Biochemist: The target is Cro-like protein: MTFNVNRLKAERIAANMTQEEVAERLGKKRTWYAKKESGITNVGVDDLAAIASVLNVTDVSIFFTKNVPETQHLYKKE

The starting antibody Fv is: VH: QVQLVQSGAEVKKPGASVKVSCKASGYISPNFFIHWVRQAPGQGLEWMGYINVFLGIAKYNEKFKGKATMTSDTSASTAYMELSSLRSDDTAVYYCAREEPGTRALAYWGQGTTVTVSS VL: DIVMTQSPSTLSASVGDRVTITCKASQSIDTKLAWYQQKPGKAPKLLISDASSLQSGVPSRFSGSGSGTEFTLTISSLQPDDFATYFCQQNYGTPWTFGQGTKLEIK

This is the structural model for those sequences.
Amino acid sequence: MTFNVNRLKAERIAANMTQEEVAERLGKKRTWYAKKESGITNVGVDDLAAIASVLNVTDVSIFFTKNVPETQHLYKKE
Amino acid sequence: QVQLVQSGAEVKKPGASVKVSCKASGYISPNFFIHWVRQAPGQGLEWMGYINVFLGIAKYNEKFKGKATMTSDTSASTAYMELSSLRSDDTAVYYCAREEPGTRALAYWGQGTTVTVSS
Amino acid sequence: DIVMTQSPSTLSASVGDRVTITCKASQSIDTKLAWYQQKPGKAPKLLISDASSLQSGVPSRFSGSGSGTEFTLTISSLQPDDFATYFCQQNYGTPWTFGQGTKLEIK
């Protein structure tokens, strides 16, 4: 599973928050948060917990993309 | 059901300090912001700031920087506000309130704590 | 700071009347406005969030409208329980300022 920065952006927009407001609620600079959301810097576990609390997200698994192995797909076609 | 229960009324002399508590009970979502709102006798409502109880990070109305200090105890689900160097014009009812998740509106309010500052 | 100005400061009305309270912001706040009702000795009660969204359990005679700088709270048919003080509050930017209040009195 991989972290999906586009889902992070989508949840912020759904919460009707600017990057500046999210950063303010985290006690961080807007640029710190902007780098997380653009993928320039990684979102660590503690960062994710803090961001989820600000975005009112209870299920952090929504931020991760499932990967389907290519070999498993080939078995289903046969 | 979310309930906010505040500490009892306080009578203080000028120059003293007071610490008001706000304990949350019931189900609590990850969005755990407690706001403090002041109402002087016969006056309107005045926003003092908020604290993220989970992170311990506060944002203050500039008017109250140096007067108010907001803290939290996550294990007790309790927010605190300390008022320092009390003056007679700090006499007011102090409310804590919690945001409704998703709207920033203050949907849950404590009963208020009356702080009276008199010589 | 964003200044919220309510009008009127005091409103006298009778049961059954339609009343309208106005709140004007000193700059655009989009729809980030809430309305509260407060009775003497009680904490404020949330009525409307996001300018027009009625809070659960609030009677449908209450409605809110507006965006940008001008907002209204309307009570379509005033009831005895509605005599109280009403506050608007913007939550667009800190500090999250309140209007000065509108006292709704029985005529």
């Amino acid at each position: 599973m991989t972290f999906n920065v586009n889902r992070l952006k989508a949840e912020r927009i759904a919460a009707n928050m600017t990057q500046e407001e999210v950063a303010e609620r985290l006690g961080k600079k807007r640029t710190w948060y902007a780098k997380k959301e653009s993928g320039i810097t990684n979102v660590g576990v503690d960062d994710l917990a803090a961001i989820a609390s600000v975005l009112n997200v209870t299920d952090v698994s929504i931020f991760f993309t499932k990967n389907v192995p290519e070999t498993q797909h080939l078995y289903k076609k046969e | 059901q979310v309930q906010l229960v505040q500490s009892g009324a306080e009578v203080k002399k000028p120059g003293a300090s007071v610490k008001v508590s706000c304990k949350a009970s019931g189900y609590i979502s990850p969005n755990f912001f407690i706001h403090w709102v002041r109402q002087a006798p016969g006056q309107g409502l005045e926003w003092m700031g908020y604290i993220n109880v989970f992170l311990g990070i506060a944002k203050y109305n500039e008017k109250f920087k140096g007067k108010a200090t907001m803290t939290s105890d996550t294990s007790a689900s309790t927010a605190y506000m300390e008022l320092s160097s009390l003056r007679s014009d700090d006499t007011a009812v102090y409310y804590c309130a919690r945001e409704e998740p998703g709207t920033r509106a203050l949907a849950y309010w404590g009963q208020g704590t009356t702080v009276t500052v008199s010589s | 700071d964003i200044v919220m100005t309510q009008s009127p400061s005091t409103l006298s009305a009778s049961v059954g009347d339609r009343v309208t309270i106005t709140c004007k912001a000193s700059q655009s706040i989009d729809t980030k406005l809430a309305w509260y009702q407060q009775k003497p000795g009680k904490a404020p009660k949330l009525l409307i969030s996001d300018a027009s969204s009625l809070q659960s359990g609030v009677p449908s005679r209450f409605s809110g409208s507006g965006s940008g700088t001008e907002f209204t709270l309307t009570i379509s048919s005033l009831q005895p329980d509605d005599f109280a003080t009403y506050f608007c509050q913007q939550n667009y930017g800190t500090p999250w300022t309140f209007g000065q209040g509108t006292k709704l009195e029985i005529k």

Structural biologist: The structures and effects all come from comparing computed models of the interface, not from measurement.

Biochemist: Is L:K32L, numbering sequentially along each chain, worth synthesizing for tighter binding?

Structural biologist: No, it is predicted to bind worse. L:K32, in CDR-L1, hydrogen-bonds to the backbone of target N16. A leucine side chain cannot make that bond, which may explain the loss, though the variant has no reliable placement on the target.

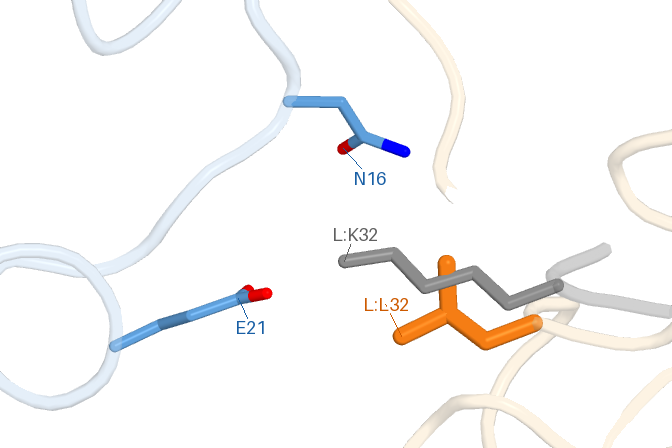
L:K32L near target N16 and E21, with the old side chain gray, the new one orange and target residues blue. Here and below, any dashes link polar atoms that lie close in one sampled model; some don't hold up in repeat predictions, and the text doesn't count them.

Biochemist: Tell me what H:Y50Q does to affinity.

Structural biologist: It lowers predicted affinity sharply. The CDR-H2 tyrosine lies against target R25, and aromatic rings make good partners for arginine's flat end. Glutamine probably cannot replace that surface, but its binding geometry is uncertain.

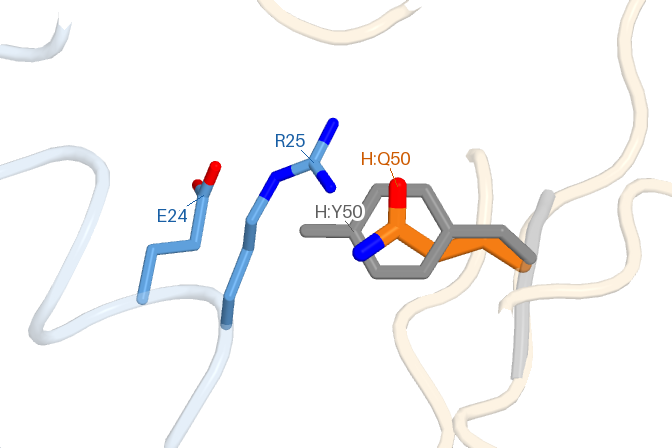
H:Y50Q superimposed on the baseline pose, with target E24 and R25.

Biochemist: After L:T94E, how well does the antibody bind?

Structural biologist: Much less well, by prediction. L:T94, in CDR-L3, hydrogen-bonds to target E24. No trustworthy pose emerges for the variant, but repulsion between two neighboring glutamates is a plausible cause.

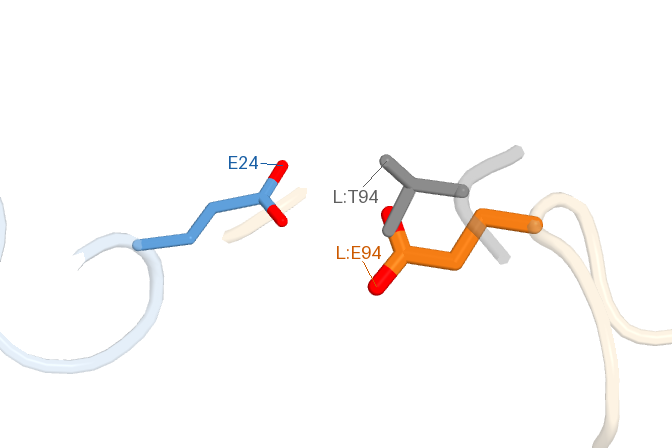
L:T94E beside target E24.

Biochemist: Is H:E99D worth making?

Structural biologist: No, expect weaker binding. This CDR-H3 residue keeps its salt bridge to target R25, but the antibody shifts, and H:Y50 and H:I57 lose their packing against target R25 and L26, respectively. The shorter acid may keep its partner at its neighbors' expense.

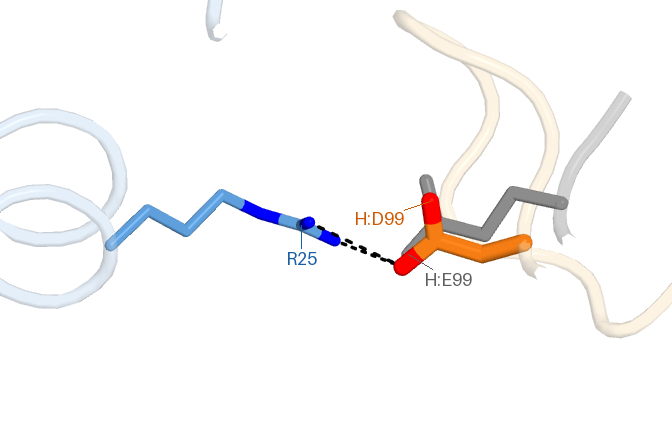
H:E99D beside target R25.

Biochemist: What does H:I57R do to affinity?

Structural biologist: It lowers it in the predictions. H:I57, in CDR-H2, rests against target L26, a hydrophobic pairing that a charged side chain probably suits poorly. Where the arginine would sit is unresolved.

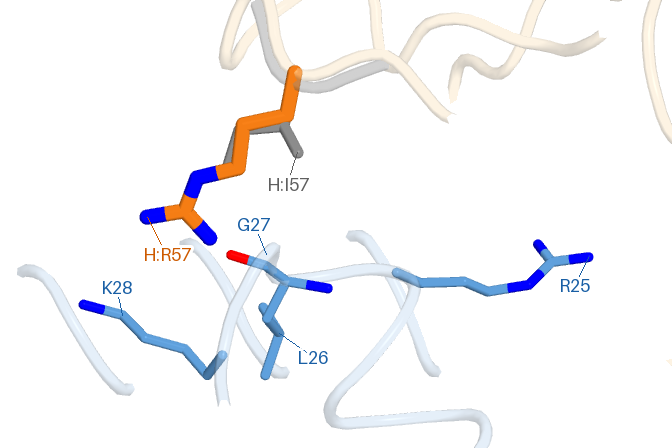
H:I57R superimposed on the baseline pose, with target R25, L26, G27 and K28.

Biochemist: How is binding after L:K32R?

Structural biologist: Predicted to be better, so this becomes the baseline. Arginine keeps the hydrogen bond to target N16's backbone and adds a salt bridge to target E21, although H:R104 stops packing against that glutamate. Unlike leucine, arginine retains charge and hydrogen-bond donors, and its broad tip seems to serve two partners where lysine serves one.

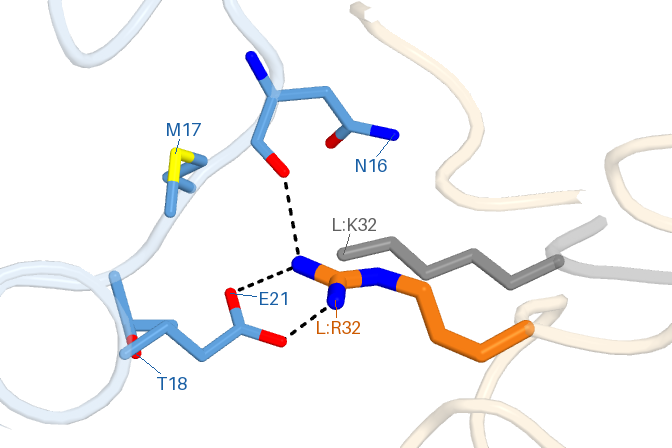
L:K32R with target N16, M17, T18 and E21.

Biochemist: Would H:S29P be worth synthesizing?

Structural biologist: Likely yes: modelled binding improves, and the mutation is carried forward. The CDR-H1 serine has no consistent target contact, and proline only grazes target N56. Next door, however, H:P30 gains a backbone hydrogen bond to target S53 and packing against target V57 and T58, while H:R104 loses packing against target R25. Proline's restricted backbone may hold the loop in a useful shape.

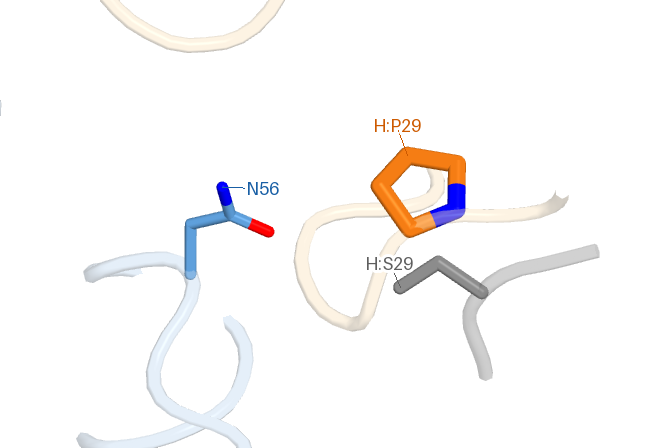
H:S29P near target N56.

Biochemist: Tell me how H:R104K affects affinity.

Structural biologist: Predicted affinity is about unchanged, and the baseline keeps arginine. In the baseline, this CDR-H3 residue touches target N16 and hydrogen-bonds to its backbone. Lysine instead forms a salt bridge with target E21, perhaps an even trade. Both sit near the positive charge of target R25.

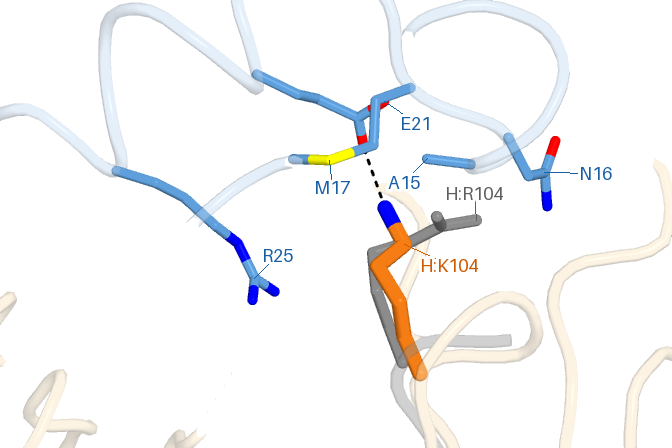
H:R104K with target A15, N16, M17, E21 and R25.

Biochemist: How well does it bind with H:F33W?

Structural biologist: Far less well, according to the models. The CDR-H1 phenylalanine contacts target R25 and V54; tryptophan keeps only the former. H:Y50 gains a hydrogen bond to target R25, but H:P30 loses target V57, and H:N31 loses its backbone bond with target S53. The larger ring may crowd the loop away.

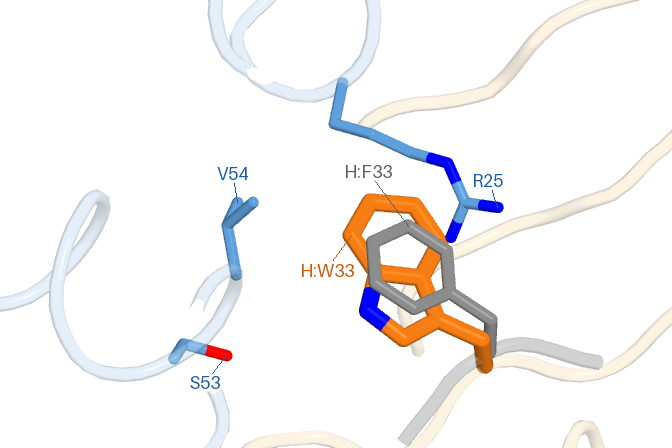
H:F33W with target R25, S53 and V54.

Biochemist: Is H:E99D worth making on the current baseline?

Structural biologist: No, here it is predicted to bind far worse. Again the salt bridge to target R25 survives while the pose moves. This time H:P30 loses its hydrogen bond to target S53 and its packing against target N56 and V57. Both backgrounds suggest that reach matters as well as charge.

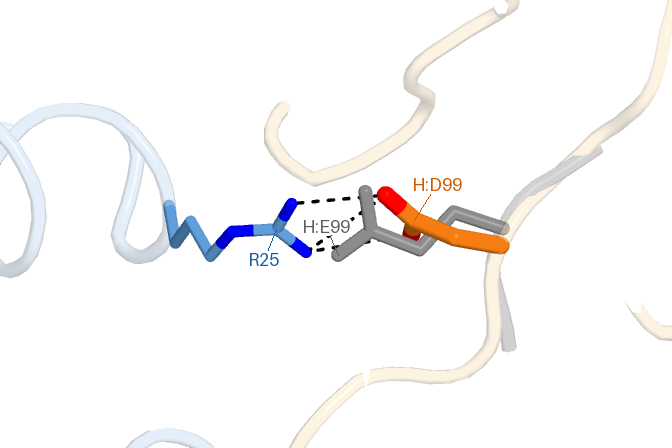
H:E99D near target R25, with the baseline antibody superimposed on the new pose.

Biochemist: What does L:T94Y do to affinity?

Structural biologist: Computed affinity falls steeply. Threonine both touches and hydrogen-bonds to target E24. Tyrosine still touches it but hydrogen-bonds to target R25 instead, so its hydroxyl may lie too far out for the original partner.

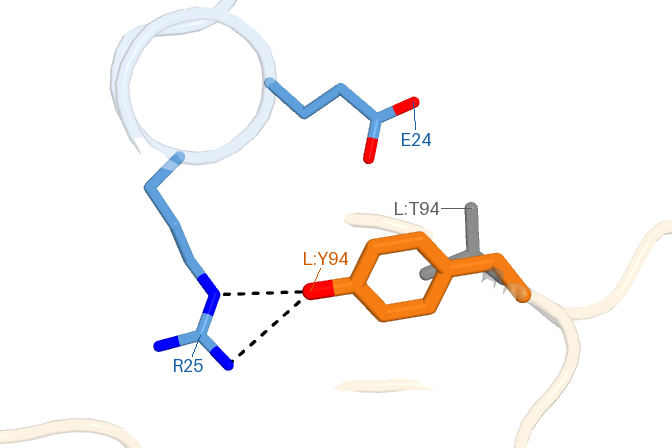
L:T94Y with target E24 and R25.

Biochemist: And how is binding after H:N52F?

Structural biologist: Expected to be much weaker. The CDR-H2 asparagine hydrogen-bonds to target S53. Phenylalanine instead meets target V45 and V60, with the antibody in a different pose. That suggests the original arrangement cannot accommodate a large nonpolar ring here.

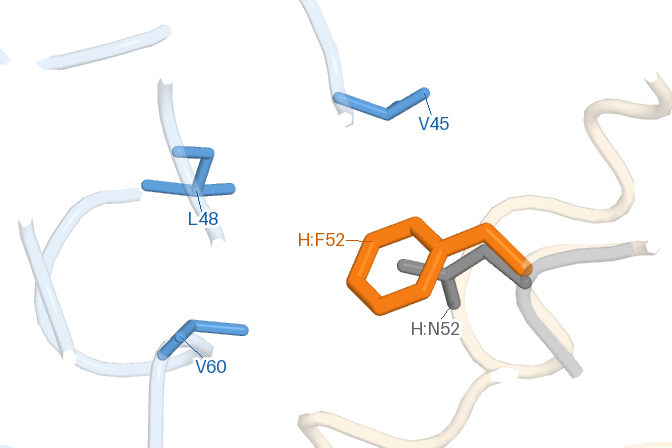
H:N52F with target V45, L48 and V60, the baseline antibody superimposed on the new pose.

Biochemist: Should I synthesize H:P29M for tighter binding?

Structural biologist: No, predicted binding is far worse. Proline's light touch on target N56 disappears, and H:P30 loses contacts with target S53, N56 and V57. New CDR-H2 contacts with target R25, L26 and A50 apparently do not compensate. This fits the idea that proline shapes the loop in a way serine and methionine do not.

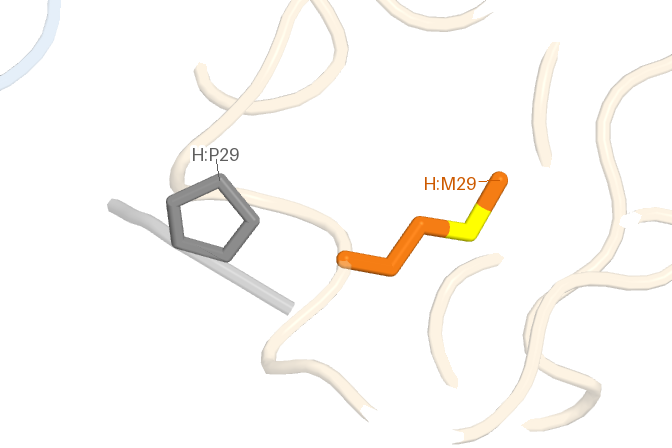
H:P29M, with the baseline antibody superimposed on the new pose.

Biochemist: Tell me the effect of H:L55D on affinity.

Structural biologist: A large predicted drop. This CDR-H2 leucine nestles against A50 and S53 on a target helix. Aspartate offers less nonpolar surface and a charge that is costly to bury. That is a likely reason, though the variant cannot be placed with confidence.

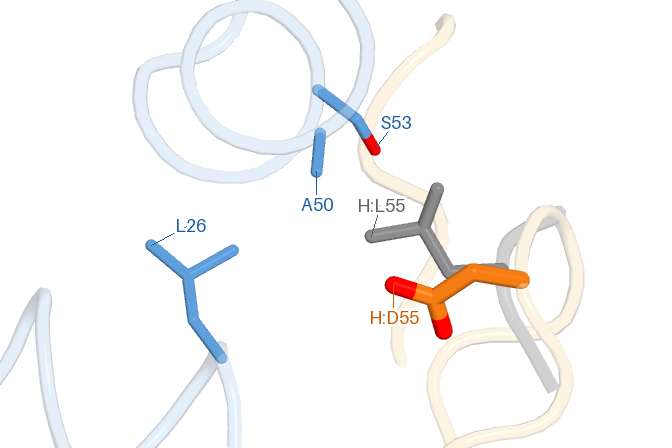
H:L55D superimposed on the baseline pose, with target L26, A50 and S53.

Biochemist: After L:T94H, how well does it bind?

Structural biologist: Less well than the baseline, by prediction. Histidine both touches and hydrogen-bonds to target E24, just as threonine does, so the contacts do not explain the decline.

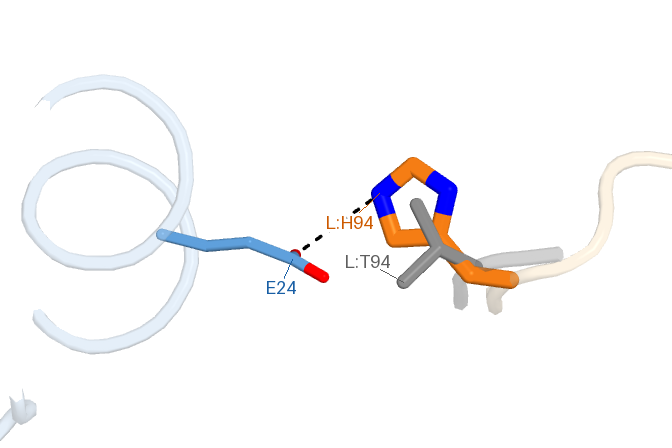
L:T94H beside target E24.

Biochemist: Is H:F33V worth synthesizing?

Structural biologist: Likely yes: it is predicted to bind better and becomes the baseline. Valine gives up the ring's packing against target R25 and V54, only brushing the arginine. Meanwhile H:N31 settles against target S53 and V54, and H:Y50 gains a hydrogen bond to target R25. That bond also appears with tryptophan, so room for H:N31 to pack seems the better explanation.

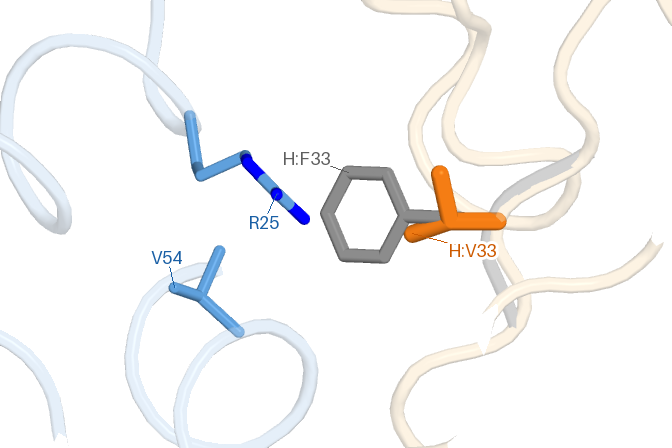
H:F33V with target R25 and V54.

Biochemist: What happens to affinity with H:Y50D?

Structural biologist: It drops greatly in the models. Aspartate replaces tyrosine's packing and hydrogen bond at target R25 with a salt bridge. H:V33 and H:R104 gain some packing, but H:N31, H:N52 and H:L55 all lose contacts with target S53. Together with the glutamine variant, this suggests that the ring matters more than a complementary charge.

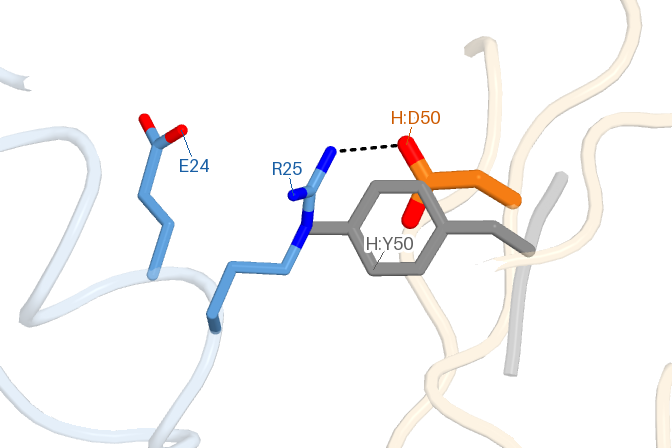
H:Y50D with target E24 and R25.

Biochemist: How well does it bind after H:G102R?

Structural biologist: About as well as before, by prediction, so glycine stays. This CDR-H3 position hydrogen-bonds to target N16 through its backbone either way. Arginine adds contact with target A15, and H:R104 with target M17, without evident benefit.

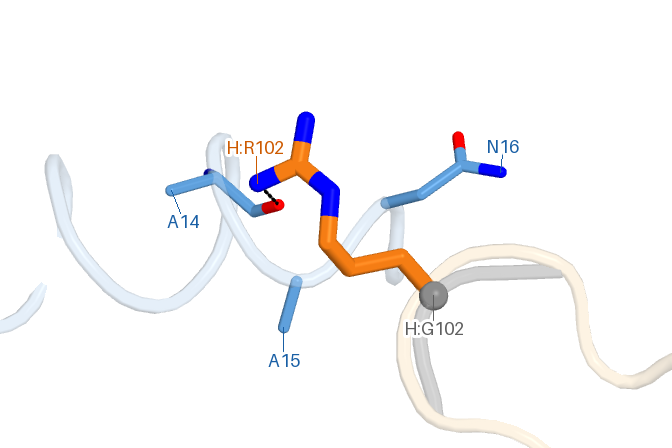
H:G102R with target A14, A15 and N16.

Biochemist: Which design comes out best overall?

Structural biologist: H:S29P+H:F33V+L:K32R, which has a confidently modelled interface and is predicted to bind far better than the start: VH: QVQLVQSGAEVKKPGASVKVSCKASGYIPPNFVIHWVRQAPGQGLEWMGYINVFLGIAKYNEKFKGKATMTSDTSASTAYMELSSLRSDDTAVYYCAREEPGTRALAYWGQGTTVTVSS VL: DIVMTQSPSTLSASVGDRVTITCKASQSIDTRLAWYQQKPGKAPKLLISDASSLQSGVPSRFSGSGSGTEFTLTISSLQPDDFATYFCQQNYGTPWTFGQGTKLEIK

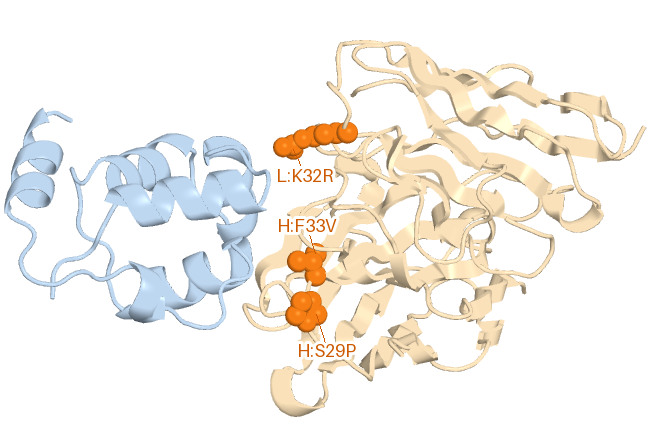
The final complex, with the target pale blue, the antibody pale orange and the side chains of H:S29P+H:F33V+L:K32R as orange spheres.

Biochemist: So what does this target want from a binder?

Structural biologist: The predictions favor well-fitted partners for its charged helical residues. Target R25 takes the aromatic ring of H:Y50 and the long acid H:E99. Target E24 takes the small hydroxyl-bearing L:T94 and a salt bridge from H:K59, a position not varied here. Target E21 pairs with positive charges at H:R104, where lysine does about as well, and L:R32, which also reaches target N16's backbone.

Elsewhere, they favor hydrophobic H:I57 and H:L55 against target L26 and A50, and polar H:N52 at target S53. H:P30 and H:N31 grip the target from S53 to T58, apparently helped by rigid H:P29 and small H:V33.

They disfavor charges on those hydrophobic contacts, extra bulk at H:33, H:52 or L:94, a shorter acid at H:99, a nonpolar side chain at L:32, and losing the ring at H:50. A new contact is a poor bargain when it costs the neighboring residues their fit.